The binder, a nanobody, covers a two-part surface on a DUF427 domain-containing protein. One part is a largely polar stretch of acidic residues and asparagines, with valines among them. The other is an aromatic patch of tryptophans and tyrosine.

Target sequence: MPTASWNRAVIAQAADDDIKVVENNVYFPPSAVNQSYLQASSHQTTCPWKGTASYYNVVVDGKVNENAAWYYPQPFDAAKEIAGHVAFWRGIDVQS

Starting nanobody: EVQLVESGGGLVQPGGSLRLSCAASGFREFKLILIGWVRRAPGKGEELVARIVPLVDYTYYADSVKGRFTISADISKNTAYLQMNSLRVEDTAVYYCARITHDHDGHITFDIWGQGTLVTVSS

Every structure here is a computed model of the two proteins together, so each outcome is a prediction rather than a measurement. Numbering is sequential along each chain and follows no antibody scheme. Each mutant is made from, and compared with, the working design, meaning the best so far.

## Mutant 1

Problem: Binder T101, in CDR3, hydrogen-bonds to target N24. What does T101S do?

Solution: It is predicted to be tolerated, and the working design stays unchanged. Serine keeps the bond, suggesting that the hydroxyl matters more than threonine's methyl group. Elsewhere, binder L32 loses contact with target V22.

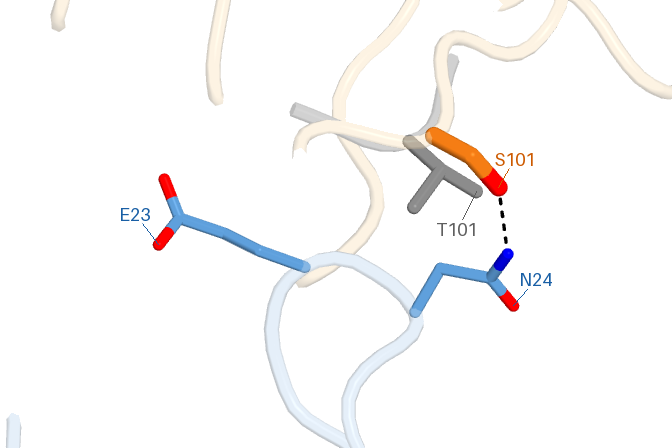
T101S near target E23 and N24, with the old side chain gray, the new one orange and target residues blue. Each close-up shows one of several predicted models, with close polar atoms joined by dashes; the text follows the consensus of the predictions, so the two can differ.

## Mutant 2

Problem: Binder H104, in CDR3, meets the aromatic patch. How does H104P fare?

Solution: The substitution is predicted to be advantageous and is kept. Proline gives up histidine's hydrogen bond to target Y55 but still rests against Y55, W70 and W89. Its nonpolar ring may suit these aromatics while stiffening the loop.

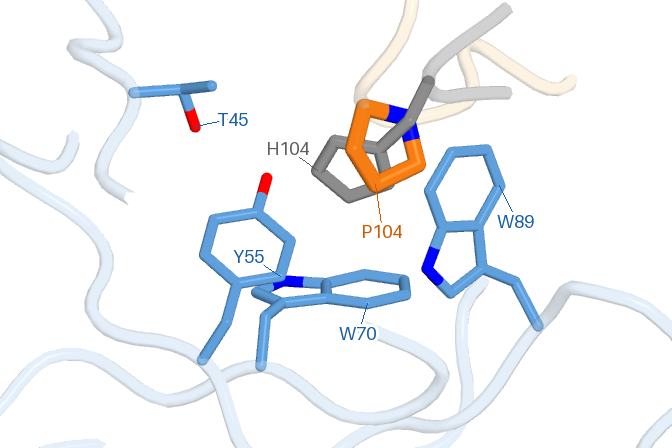
H104P with target T45, Y55, W70 and W89.

## Mutant 3

Problem: What happens with proline earlier in the same binder loop, as T101P?

Solution: This is predicted to be severely damaging, so threonine stays. No reliable bound arrangement emerges, leaving the contacts unknown. Proline lacks the hydroxyl that bonds to target N24 and may also distort the loop.

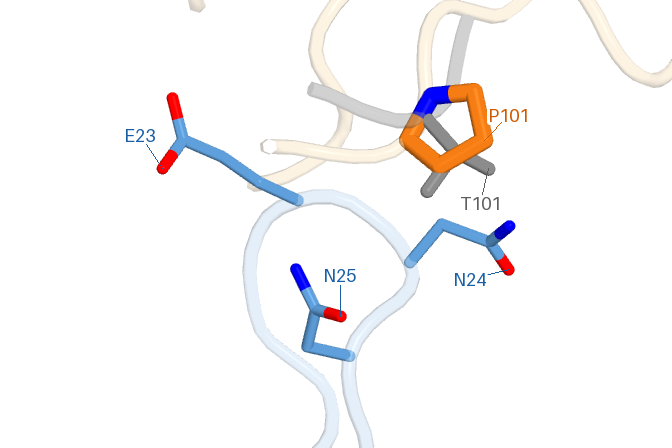
T101P with target E23, N24 and N25.

## Mutant 4

Problem: Binder L32, in CDR1, lies against target V22. What follows from L32R?

Solution: Arginine is predicted to be damaging and is dropped. It keeps the V22 contact and the backbone hydrogen bond with target E23, and adds a salt bridge to target E81. These contacts do not explain the setback.

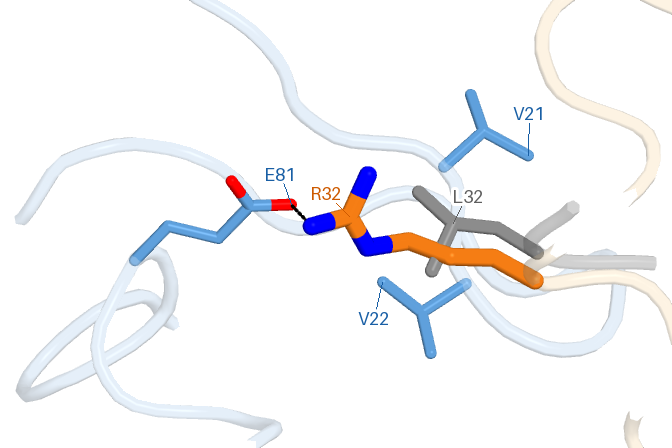
L32R beside target V21, V22 and E81.

## Mutant 5

Problem: How does the binder respond to R28K, which exchanges positive side chains in CDR1?

Solution: The exchange is predicted to be neutral and is not adopted. Arginine leans on target V21, whereas lysine only grazes target D17. The retained charge may be enough in this acidic region.

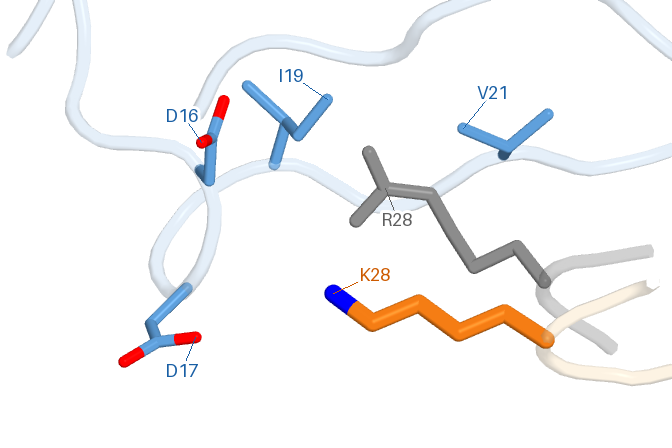
R28K with target D16, D17, I19 and V21.

## Mutant 6

Problem: Binder I33, in CDR1, has no consistent target contact. What does I33S bring?

Solution: Predicted to be advantageous, it joins the working design. Serine only brushes target E23, but binder L32 now reaches target W49, and binder E29 no longer sits near the like-charged target E81. The benefit may therefore come from the loop resettling.

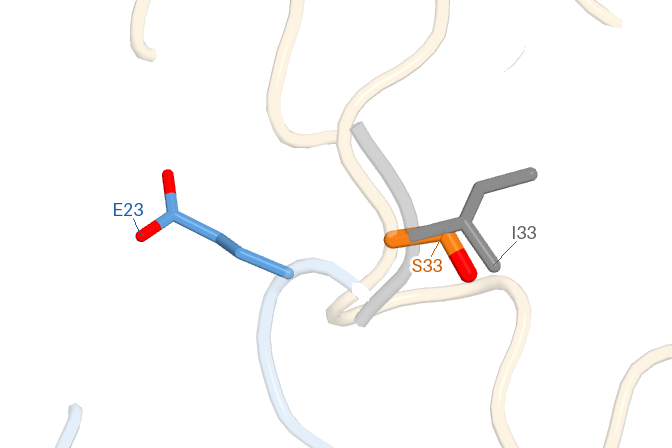
I33S beside target E23.

## Mutant 7

Problem: Binder R99, in CDR3, touches target N24 and hydrogen-bonds to it. What about R99H?

Solution: The mutant is predicted to be damaging and is set aside. Histidine stays against N24 without the bond, while binder R28 gains a salt bridge to target D16. The rigid ring may fit this spot poorly.

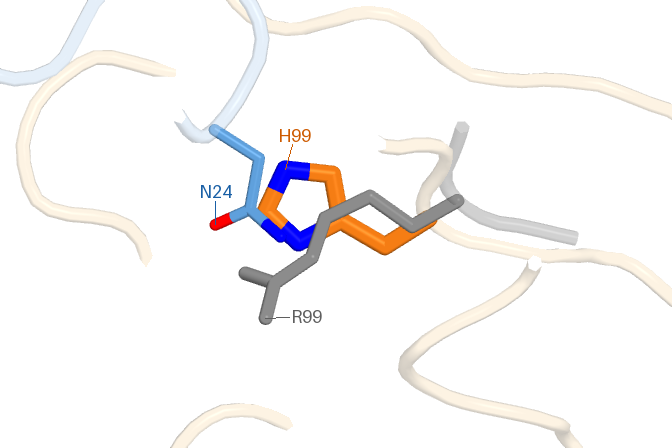
R99H beside target N24.

## Mutant 8

Problem: How does the same binder position take R99N?

Solution: Asparagine is predicted to be tolerated, though arginine stays. It hardly reaches target N24, binder R28 again pairs with target D16, and binder E29 nears target E81. Since the bond to N24 disappears here too, its loss alone seems unlikely to explain histidine's result.

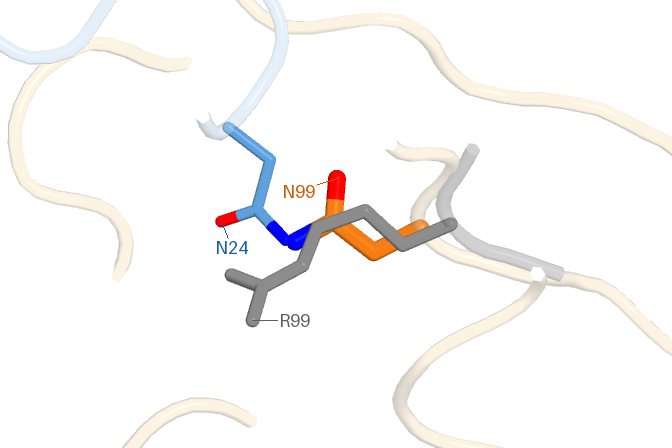
R99N beside target N24.

## Mutant 9

Problem: What is the effect of T101I, which makes this binder position nonpolar?

Solution: It is predicted to be damaging and is not kept. Isoleucine only skims target E23, N24 and N25. Both position 101 and binder D111 lose their hydrogen bonds to N24, and a new one from the backbone of binder I100 apparently fails to compensate.

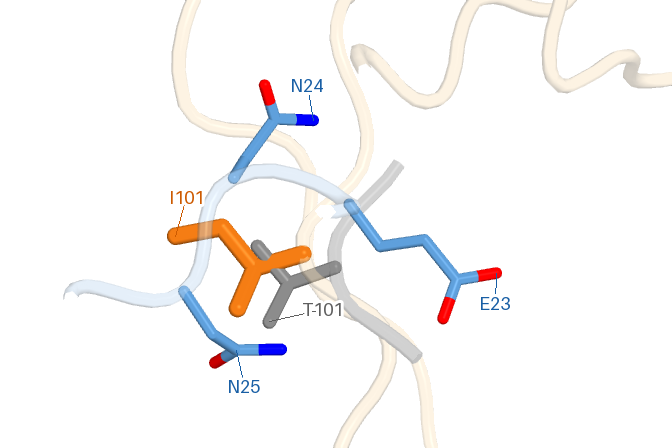
T101I with target E23, N24 and N25.

## Mutant 10

Problem: How does R28K behave now that the binder carries S33?

Solution: Again it is predicted to be tolerated, and arginine remains. Here arginine bonds to the backbone of target D16 and lies against I19 and V21, while lysine touches all three only lightly. Those close contacts appear dispensable when the charge is preserved.

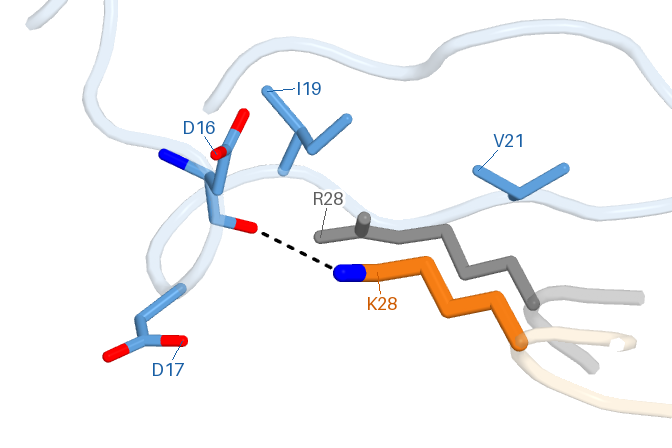
R28K near target D16, D17, I19 and V21.

## Mutant 11

Problem: Binder D103, in CDR3, rests on target W89. What does D103G do?

Solution: Glycine is predicted to be advantageous and is carried forward. It makes no lasting contact itself, but binder H102 gains backbone and side-chain hydrogen bonds to target E23, and binder R28 bonds to the backbone of target I19. Glycine's flexibility may let its neighbor settle, and shedding a negative charge may also help.

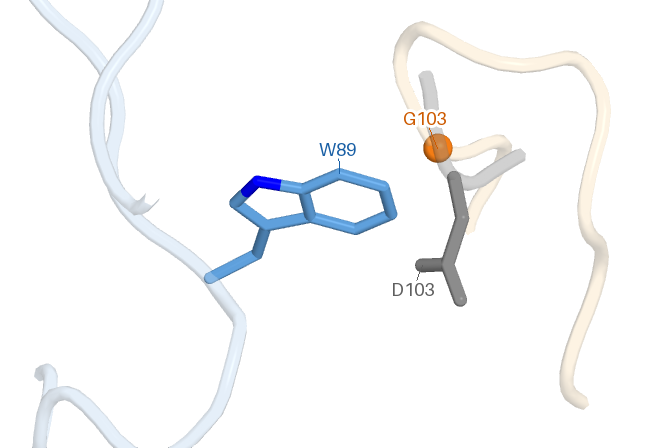
D103G beside target W89.

## Mutant 12

Problem: What comes of reversing a binder charge with R28D?

Solution: The reversal is predicted to be damaging and is discarded. Arginine's salt bridge to target D16, its bonds to the D16 and I19 backbones and its packing against I19 and V21 all disappear. Given that lysine is tolerated, repulsion from the target's aspartates is a plausible cause.

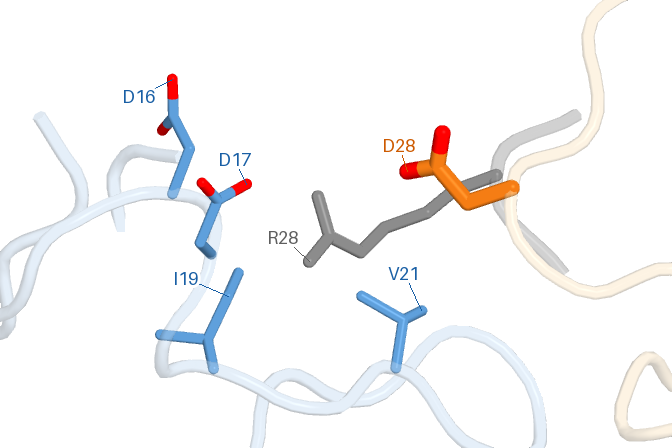
R28D with target D16, D17, I19 and V21.

## Mutant 13

Problem: Binder V56, in CDR2, sits against target W49. How does V56Q compare?

Solution: Valine stays, because glutamine is predicted to be damaging. It still meets W49 and also reaches target A78, but binder L32 loses W49 and binder R28 loses target I19. The longer, polar side chain may shift how the binder sits.

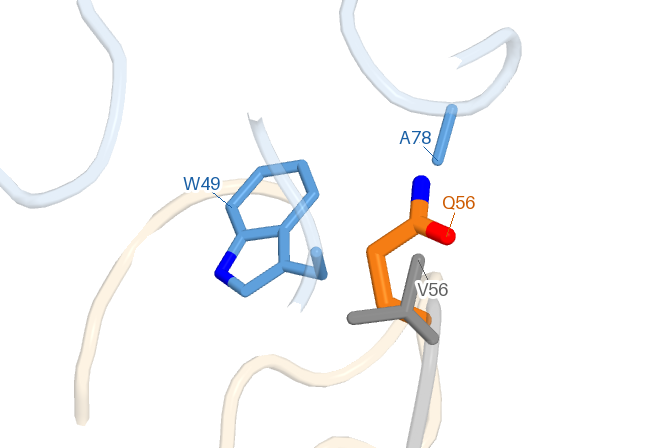
V56Q with target W49 and A78.

## Mutant 14

Problem: What happens when P104Y places a binder aromatic on the aromatic patch?

Solution: The result is predicted to be severely damaging, so proline remains. Tyrosine bonds to target H43 and contacts H43, T45, Y55 and W89, but forfeits proline's W70 contact and backbone bond to T45. Binder H102 also loses its bonds to target E23, suggesting that the bulk displaces the loop.

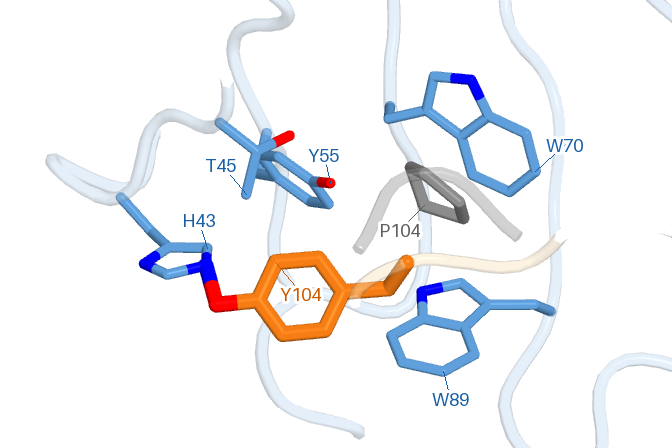
P104Y with target H43, T45, Y55, W70 and W89.

## Mutant 15

Problem: The side chain of binder H102 hydrogen-bonds to target E23. How does H102A fare?

Solution: Alanine is predicted to be advantageous and enters the working design. The side-chain bond goes, as does binder D111's bond to target N24, but packing against E23 and backbone bonds to target E23 and N25 persist. The backbone seems to do the work, perhaps more easily with a small side chain.

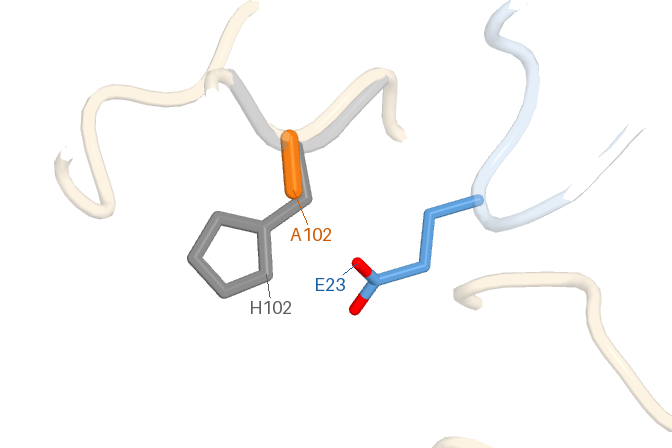
H102A beside target E23.

## Mutant 16

Problem: Binder I100, in CDR3, lightly touches target E23 and N24. What does I100P change?

Solution: It is predicted to be highly damaging and is rejected. Proline and binder L34 gain backbone bonds to N24, but binder R99 and T101 lose their bonds to it, and binder A102 loses its backbone pairing with E23. Proline's restricted backbone probably bends the loop out of position.

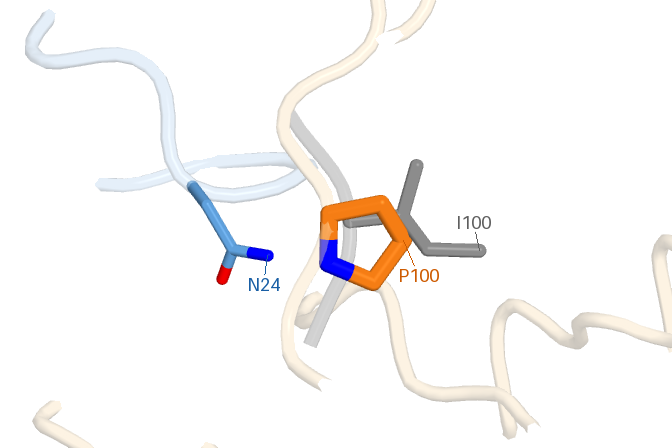
I100P beside target N24.

## Mutant 17

Problem: What follows when E29S removes a negative charge from the binder's CDR1?

Solution: The substitution is predicted to be neutral and is left out. Either side chain only grazes target V21, which may be why little changes.

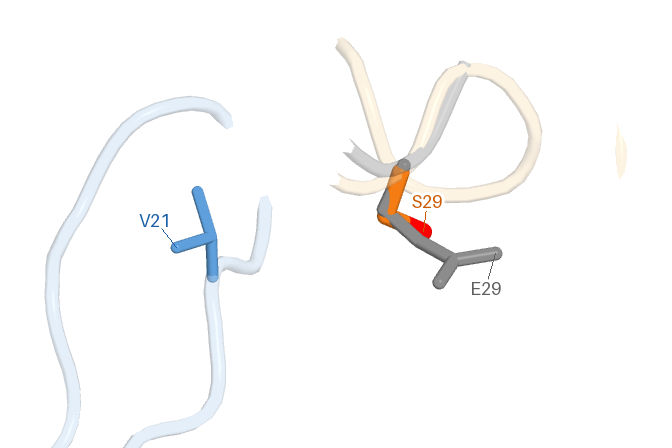
E29S beside target V21.

## What the target wants

The best design carries I33S, H102A, D103G and H104P. It is predicted to be far better than the start, and its interface is modeled with confidence.

Final nanobody: EVQLVESGGGLVQPGGSLRLSCAASGFREFKLSLIGWVRRAPGKGEELVARIVPLVDYTYYADSVKGRFTISADISKNTAYLQMNSLRVEDTAVYYCARITAGPDGHITFDIWGQGTLVTVSS

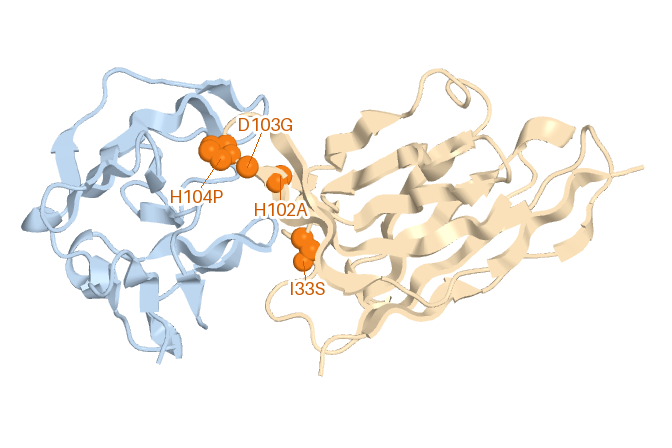
The final complex, with the target pale blue, the binder pale orange and side chains that differ from the start as orange spheres.

The predictions favor a CDR3 whose backbone bonds to target E23 and N25. That goes with a small hydroxyl side chain at binder position 101 for target N24, alanine at 102, glycine at 103, and a compact proline at 104 against target Y55, W70 and W89. Binder position 99 accepts arginine or asparagine.

In CDR1 and CDR2, they favor a positive charge at 28 near target D16, serine at 33, and nonpolar L32 and V56 around target W49. Binder V53 and Y58 also cover W49, while binder L34 and D105 meet target E23 and W89 respectively, though these positions are untested.

The predictions disfavor proline at binder positions 100 and 101, isoleucine at 101, tyrosine at 104, histidine at 99, aspartate at 28, and longer polar side chains at 32 and 56. Several of these add a contact and still fare worse, so each substitution is best judged by its effect on the whole interface.